A nanobody against a DUF222 domain-containing protein: questions and answers on its binding interface

What is the target, and how does the starting design sit on it? The target is a DUF222 domain-containing protein from Solirubrobacterales, and the binder is a nanobody. Every structure and outcome here is computed; nothing has been tested at the bench. Residues are numbered sequentially along each chain.

Target sequence: MDGLQMTTPGPQHLRALERANRVRLARAELKRRIADGEVSAAEVLLSSPWEASSMAIGDVLMSQRRWGSTRCRKFLAMFRLAETKSVGSLTERQRHALAAQLDAHASIERGACRIDVAPELVSA

Starting binder sequence: EVQLVESGGGVVQPGGSLRLSCAASGSISIILSSAWYRQAPGKQRELVALILKDGSTFSADSVKGRFTISRVNAKDTVYLQMNSLRPEDTALYYCYMLTLRRGSGSSYWGQGTLVTVSS

The predicted pose of the binder on its target:
């Protein structure tokens, strides 16, 4: 089989199978990177990487540590979005709004002793 | 380094109006989103309104119809027009910008401007 590449099923079928496997592996890696903090969910929505297009927005959000389905649904309710909506079906407006709120939320939590008595200390 | 400076806060009676301004200074990348957040005493900071690069806007339900976010791109200035103000709008109002730099997002916050709505 390996030596007779001209007798294999057409190159389109082989490329389709290889692409599907690459998508699956790329999604698993993206979820890991989000969980480990190597990339933020906000950054994923902003860059819109190809492997994220068919992921449900809920799967992206719940890849973050401490994000369960309840927190995910509460967050998405603000934008009237279902957690099953795919990232690729979001409008650019929705992706940017979600990214801004995710980044803002994360920024607040990084500074969130909530005992901030000096507003100038929170300027970037 | 980008710095955001808010202004326009103050004391106003219920039903009154204020206009907040936020000016960005420094080396500005592409601004993807600008927003106003607010924090009342004892509450979490919450989104008030945002405006995207394409000019589209989103406002929280609690301020919809009363507050309008806008911007002047030539000055990198974002405004929040607040009309029909209520005592529950009393809060420290923060400017926020999300920018894109070398394919990576960076965000900035101002120090806040206080709005007090009281008789």
């Amino acid at each position: 089989m390996d030596g007779l590449q001209m007798t294999t099923p057409g190159p389109q079928h082989l490329r389709a199978l290889e692409r599907a496997n690459r998508v699956r592996l790329a999604r698993a890696e993206l979820k890991r990177r989000i969980a480990d903090g190597e990339v933020s969910a906000a950054e994923v929505l902003l860059s819109s990487p190809w492997e994220a297009s068919s992921m449900a927005i809920g799967d992206v959000l719940m890849s973050q540590r401490r994000w369960g389905s309840t927190r995910c649904r509460k967050f998405l309710a603000m934008f009237r979005l279902a957690e099953t909506k795919s990232v690729g079906s979001l409008t650019e407006r929705q992706r940017h709004a979600l990214a801004a709120q995710l980044d803002a939320h994360a920024s607040i939590e990084r500074g969130a002793c909530r005992i901030d008595v000096a507003p100038e200390l929170v300027s970037a | 380094e980008v710095q955001l400076v808010e202004s326009g806060g103050g004391v106003v009676q219920p039903g009154g109006s204020l206009r907040l301004s936020c000016a960005a200074s420094g080396s500005i990348s592409i601004i993807l989103s600008s927003a106003w957040y607010r924090q009342a005493p004892g509450k979490q900071r919450e989104l008030v309104a945002l405006i995207l690069k394409d000019g589209s806007t989103f406002s929280a339900d609690s301020v919809k119809g009363r507050f309008t976010i806008s911007r002047v791109n030539a000055k990198d200035t974002v405004y929040l027009q607040m009309n029909s103000l209520r005592p529950e709008d009393t809060a420290l109002y923060y400017c926020y910008m999300l920018t894109l730099r070398r394919g990576s997002g960076s965000s900035y916050w101002g120090q806040g401007t206080l709005v007090t709505v009281s008789s």

The modelled nanobody sits on a mostly helical surface. In CDR3, binder Y96 hydrogen-bonds to the target's D103 and to the backbone of its A100, and also packs against A100 and A104. Nearby, binder L98 rests on the target's L46 and A100. In CDR2, binder L52 covers R93 and H96, while S56 touches R93. Framework residues Y37, R45 and W109 complete the contact around Q101, A104, S107 and I108. Each trial below changes the best design so far, and a change is kept only if the variant is predicted to be better.

1. Could F58M and Y96D together give the binder a tighter hold on the target?

Result: No, a much looser hold is predicted, and the best design so far stays as it was. Binder F58, in CDR2, only grazes the target's M78, whereas Y96 has its hydrogen bonds to D103 and the A100 backbone. The variant has no reliable modelled pose, so its new contacts are unknown. A likely reason is that D96 would bring a negative charge towards the target's own acidic D103, but the two changes are not separated here.

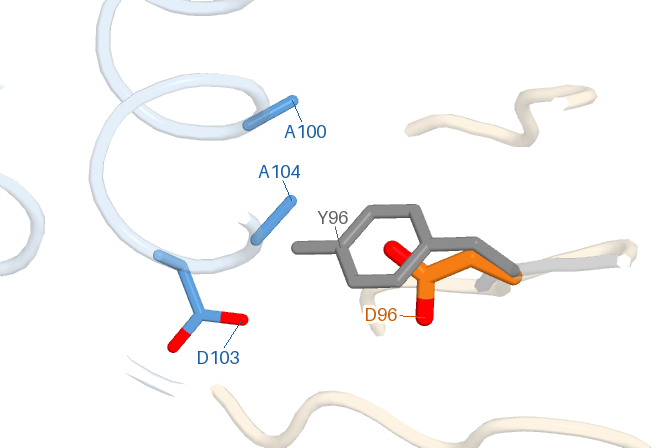
Y96D laid onto the earlier design's pose, near target residues A100, D103 and A104; the old side chain is gray, the new one orange and the target's residues blue. The close-ups each come from a single predicted structure, whose polar contacts are dashed; some don't hold up in repeat predictions, and the text doesn't count them.

2. True or false: the L52S variant would outperform the best design so far in binding the target.

Result: True, it is predicted to outperform it, and L52S is carried forward. Binder L52 packs on the target's R93 and H96 from CDR2; the smaller, polar S52 makes only slight contact with R93 and A97. The pose shifts, and binder F58 now packs on R93. Perhaps the smaller side chain lets the neighboring loop settle closer, though the contacts alone do not prove it.

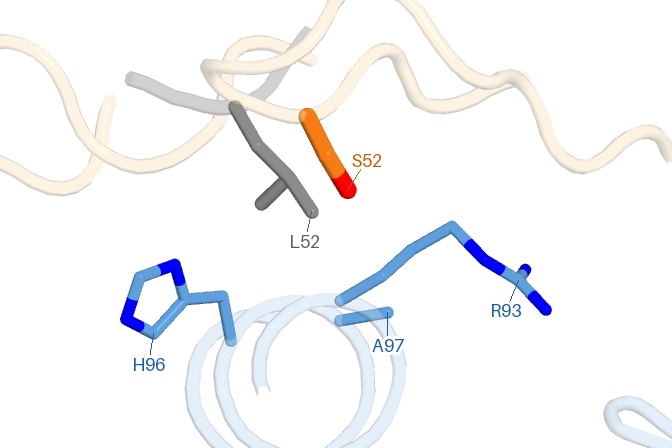
L52S in close-up, with target residues R93, H96 and A97.

3. What does F58E do to the binder's affinity for the target?

Result: It is predicted to lower it greatly, so the change is dropped. In the best design so far, binder F58 packs on the target's F79, R93 and A97. With E58 the model offers no dependable pose. Glutamate might have been expected to attract the positive R93, but it is a poor match for F79 and A97, and losing a nonpolar surface there probably costs more.

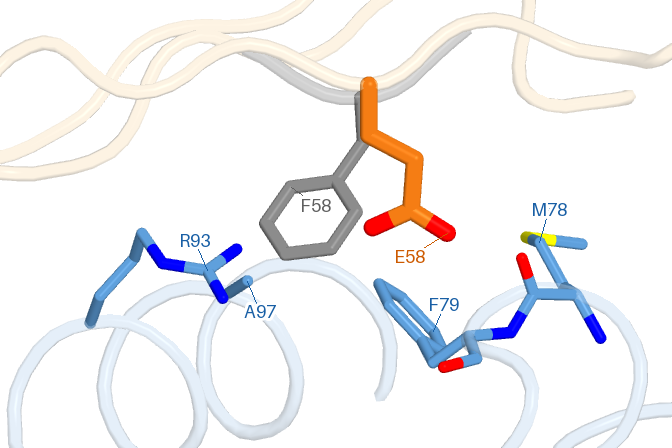
F58E laid onto the earlier design's pose, with target residues M78, F79, R93 and A97.

4. Does L98F strengthen how the binder holds onto the target?

Result: No, predicted binding stays roughly where it was, and L98 is kept. This CDR3 side chain already packs on the target's A99 and A100, and F98 adds D103. As the pose shifts, binder D54 gains a salt bridge with R93, but binder L50 loses its packing on A97 and Y37 its packing on Q101. Gains and losses may simply offset one another.

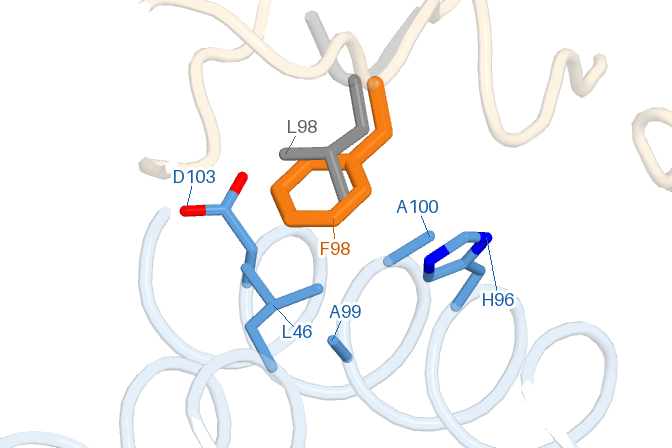
L98F in close-up, with target residues L46, H96, A99, A100 and D103.

5. Could S56N and F58G together give the binder a tighter hold on the target?

Result: No, the hold is predicted to be far looser, and neither change is kept. Both residues lie in CDR2: binder S56 packs on the target's R93, and F58 on F79, R93 and A97. The variant's pose cannot be trusted. Glycine has no side chain to replace the phenylalanine's nonpolar contacts, which is a plausible cause, though S56N may contribute.

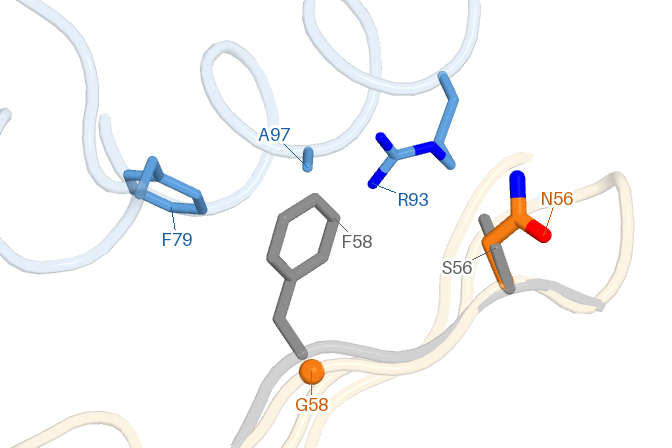
S56N and F58G laid onto the earlier design's pose, with target residues F79, R93 and A97.

6. True or false: the variant with S56Y and L98F would outperform the best design so far in binding the target.

Result: False, the two are predicted to tie, so the best design so far is unchanged. Y56 still packs on the target's R93, as S56 did. F98 reaches L46 and D103 as well as A99 and A100. Meanwhile the pose shifts and binder F58 loses its packing on R93. The wider CDR3 contact may be balanced by that loss.

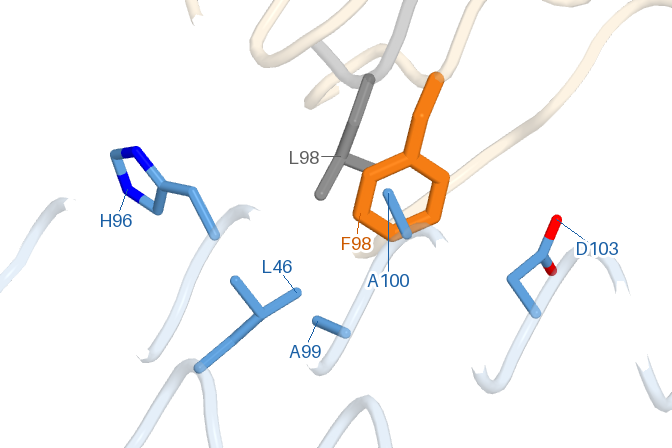
L98F in close-up, from the variant that also carries S56Y, with target residues L46, H96, A99, A100 and D103.

7. What do S33A and S56Y together do to the binder's affinity for the target?

Result: They are predicted to raise it, and both changes are carried forward. In CDR1, the side chain of binder S33 hydrogen-bonds to the backbone of the target's H96; A33 cannot, and only skims H96 and A100. Y56 keeps the contact with R93. The pose shifts: binder Y37 gains packing on I108 and W109 a hydrogen bond to S107, while F58 no longer packs on R93. The new framework contacts may outweigh the lost hydrogen bond, but the pair cannot be split into separate contributions.

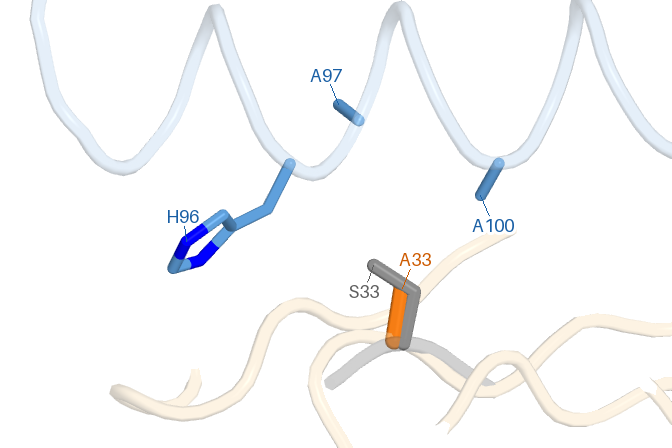
S33A in close-up, with target residues H96, A97 and A100.

8. Does S52R strengthen how the binder holds onto the target?

Result: No, predicted binding gets much weaker, and S52 remains. Binder S52 makes only light contact with the target's R93. Arginine in its place leaves the model without a credible pose. The simplest inference is repulsion, since R52 would bring a second positive charge near R93.

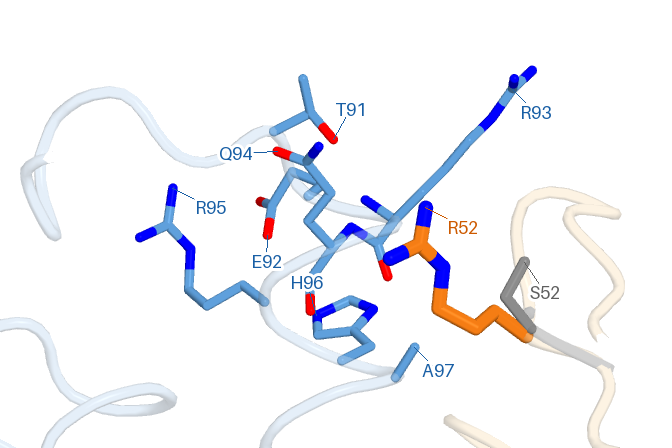
S52R laid onto the earlier design's pose, with target residues T91, E92, R93, Q94, R95, H96 and A97.

9. Could Y56S and S106A together give the binder a tighter hold on the target?

Result: No, a looser hold is predicted, and both changes are set aside. Y56 packs on the target's R93; S56 has little contact with it. Position 106, in CDR3, has no steady target contact either way. Binder Y37 also loses I108, and L47 loses M78. The smaller side chain at 56 is the more visible loss, though the changes were made together.

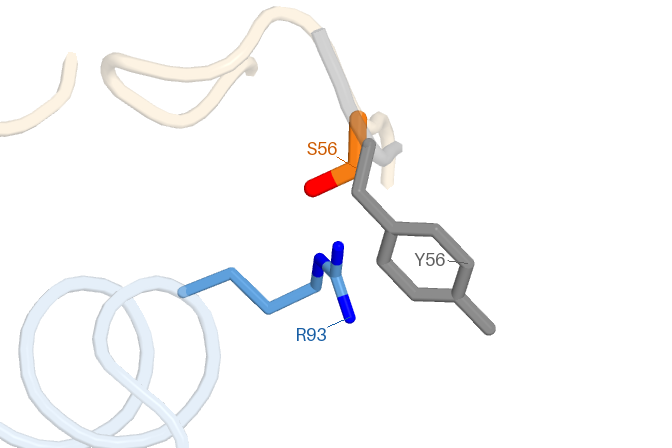
Y56S in close-up, with target residue R93.

10. True or false: the variant with F58L and L98F would outperform the best design so far in binding the target.

Result: True, it is predicted to outperform it, and both changes are carried forward. In CDR2, binder F58 packs on the target's F79 and A97, while L58 keeps only F79. In CDR3, F98 extends the contact from A99 and A100 to L46 and D103. The broader aromatic surface at 98 may help, but this trial does not show how much either change contributes.

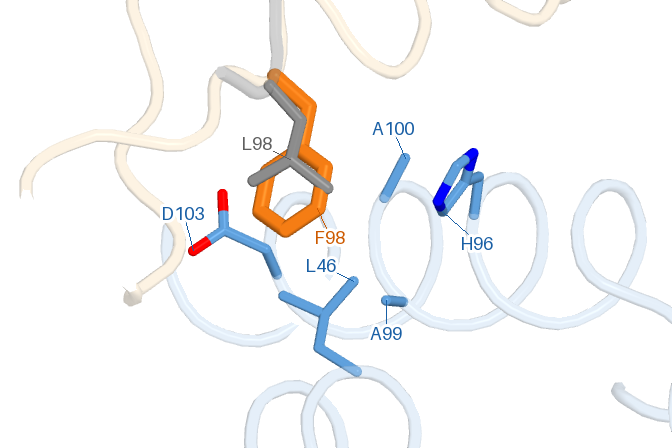
L98F in close-up, from the variant that also carries F58L, with target residues L46, H96, A99, A100 and D103.

11. What do L32F and Y96I together do to the binder's affinity for the target?

Result: They are predicted to lower it sharply, and neither is kept. Binder L32, in CDR1, packs on the target's L46 and H96. Y96 holds D103 and the A100 backbone by hydrogen bonds. No pose of the variant is reliable. Isoleucine has no hydroxyl group, so it cannot replace those side-chain hydrogen bonds; the effect of L32F remains unresolved.

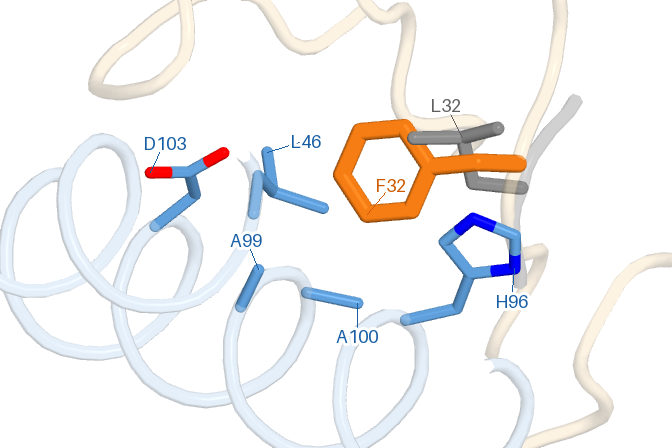
L32F in close-up, with target residues L46, H96, A99, A100 and D103.

12. Does the pair D54N and L58V strengthen how the binder holds onto the target?

Result: No, predicted binding stays about level, so D54 and L58 remain. In CDR2, binder D54 packs on the target's R93 and forms a salt bridge with it. Neutral N54 keeps the packing but loses the salt bridge. V58 still packs on F79 and adds M78, and binder Y56 gains Q94. These small gains may compensate for the lost charge pairing.

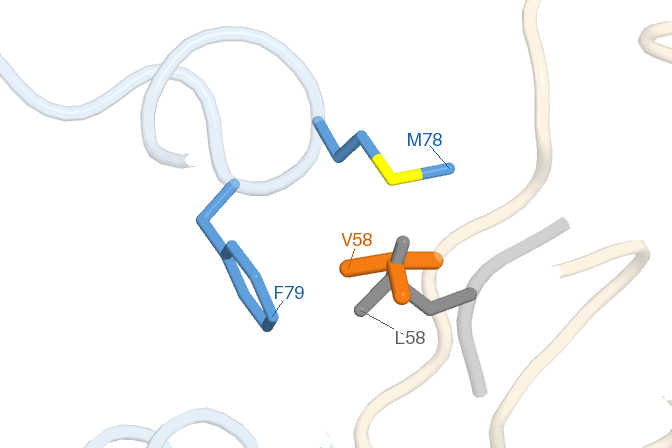
L58V in close-up, with target residues M78 and F79.

13. Could Y96D alone give the binder a tighter hold on the target?

Result: No, a far looser hold is predicted, and Y96 stays. Tyrosine here hydrogen-bonds to the target's D103 and the A100 backbone while packing on A100 and A104. With aspartate, no pose can be relied on. Since this is the only change, the predicted loss belongs to it; like charges facing each other at D96 and D103, plus the missing aromatic ring, offer a reasonable explanation.

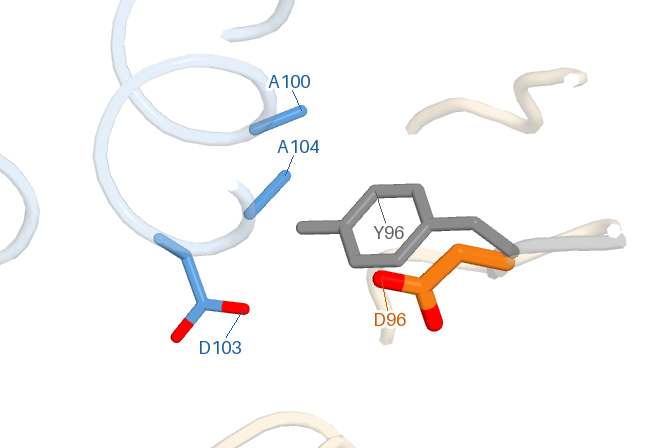
Y96D laid onto the earlier design's pose, with target residues A100, D103 and A104.

14. True or false: the variant with Y96D and F98Y would outperform the best design so far in binding the target.

Result: False, it is predicted to underperform badly, and the best design so far stands. Y96 provides the hydrogen bonds to the target's D103 and the A100 backbone, while F98 packs on L46, A99, A100 and D103. The variant's placement is not dependable. Y96D is enough to explain the result, so F98Y cannot be judged from it.

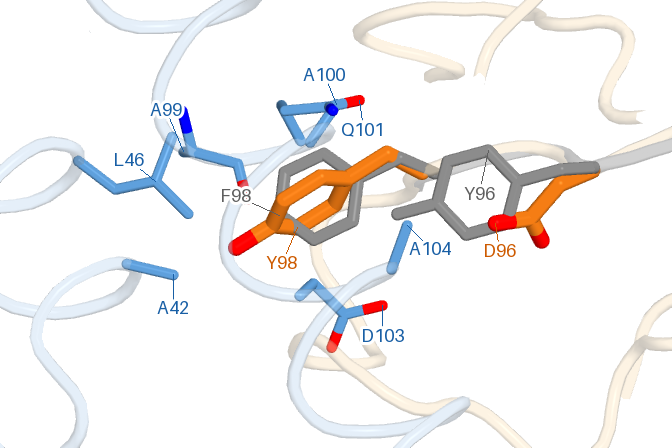
Y96D and F98Y laid onto the earlier design's pose, with target residues A42, L46, A99, A100, Q101, D103 and A104.

15. What do S52E and F98W together do to the binder's affinity for the target?

Result: They are predicted to lower it severely, and neither is adopted. The modelled binder moves to a different place on the target: E52 forms a salt bridge with R24, and W98 packs on A28 and R32. F98's contacts with L46, A99, A100 and D103 are gone. Tryptophan may be too bulky for the original site, but S52E changed too, so the cause stays open.

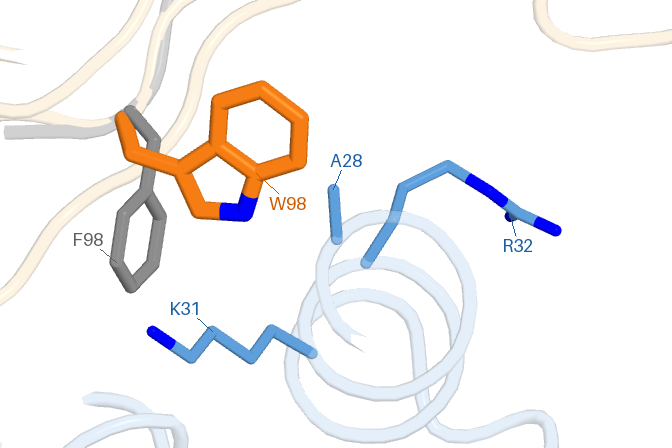
F98W in close-up, with the old binder laid onto the new pose, and target residues A28, K31 and R32.

16. Does the pair Y56I and Y96S strengthen how the binder holds onto the target?

Result: No, predicted binding gets far weaker, and both tyrosines stay. I56 still packs on the target's R93 but loses A97. S96 has no steady contact, so the hydrogen bonds to D103 and the A100 backbone disappear along with the packing on A100 and A104. The backbone of binder S107 gains a hydrogen bond to D103, which evidently does not make up the difference in the model. Serine is probably too small to do tyrosine's work at 96.

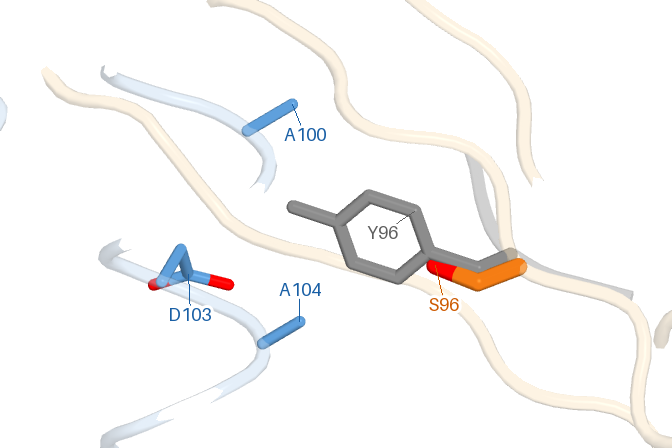
Y96S in close-up, with target residues A100, D103 and A104.

Which design comes out best? It is the one that carries S33A, L52S, S56Y, F58L and L98F, predicted to bind far better than the starting design. Confidence in its modelled interface is only moderate.

Final binder sequence: EVQLVESGGGVVQPGGSLRLSCAASGSISIILASAWYRQAPGKQRELVALISKDGYTLSADSVKGRFTISRVNAKDTVYLQMNSLRPEDTALYYCYMFTLRRGSGSSYWGQGTLVTVSS

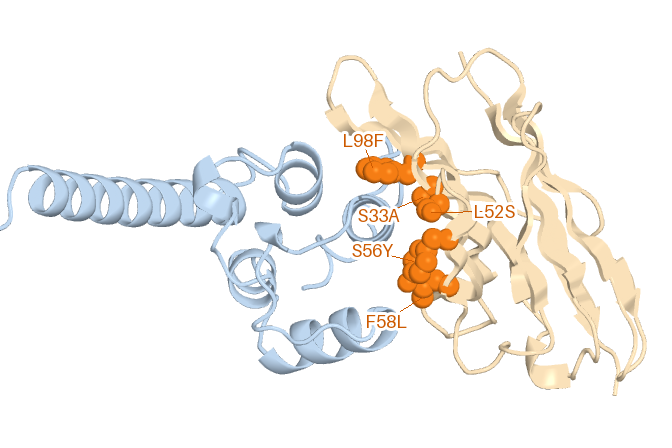
The whole final complex, with the target pale blue, the binder pale orange and the side chains that differ from the start shown as orange spheres.

What does this target want from a binder? Above all, the predictions favor a tyrosine at binder position 96, able both to hydrogen-bond to the target's D103 and the A100 backbone and to pack on A100 and A104. Every variant that replaced it is predicted to be far worse, though only aspartate was tried alone. At 98, beside L46, A99 and A100, leucine and phenylalanine both suit the site; phenylalanine alone made no clear difference, and tyrosine and tryptophan were tried only with other changes.

Around R93, the predictions favor a small residue at 52 and argue against arginine there. Tyrosine at 56 looks useful, but was never isolated. D54 pairs with R93, yet losing that charge, alongside L58V, cost nothing clear. At 58, next to F79, a nonpolar side chain such as leucine or valine fits, while glutamate is best avoided; glycine also fared badly, but with a partner change. Finally, binder K64 lies near the target's R80, a pairing of like charges that no trial explored.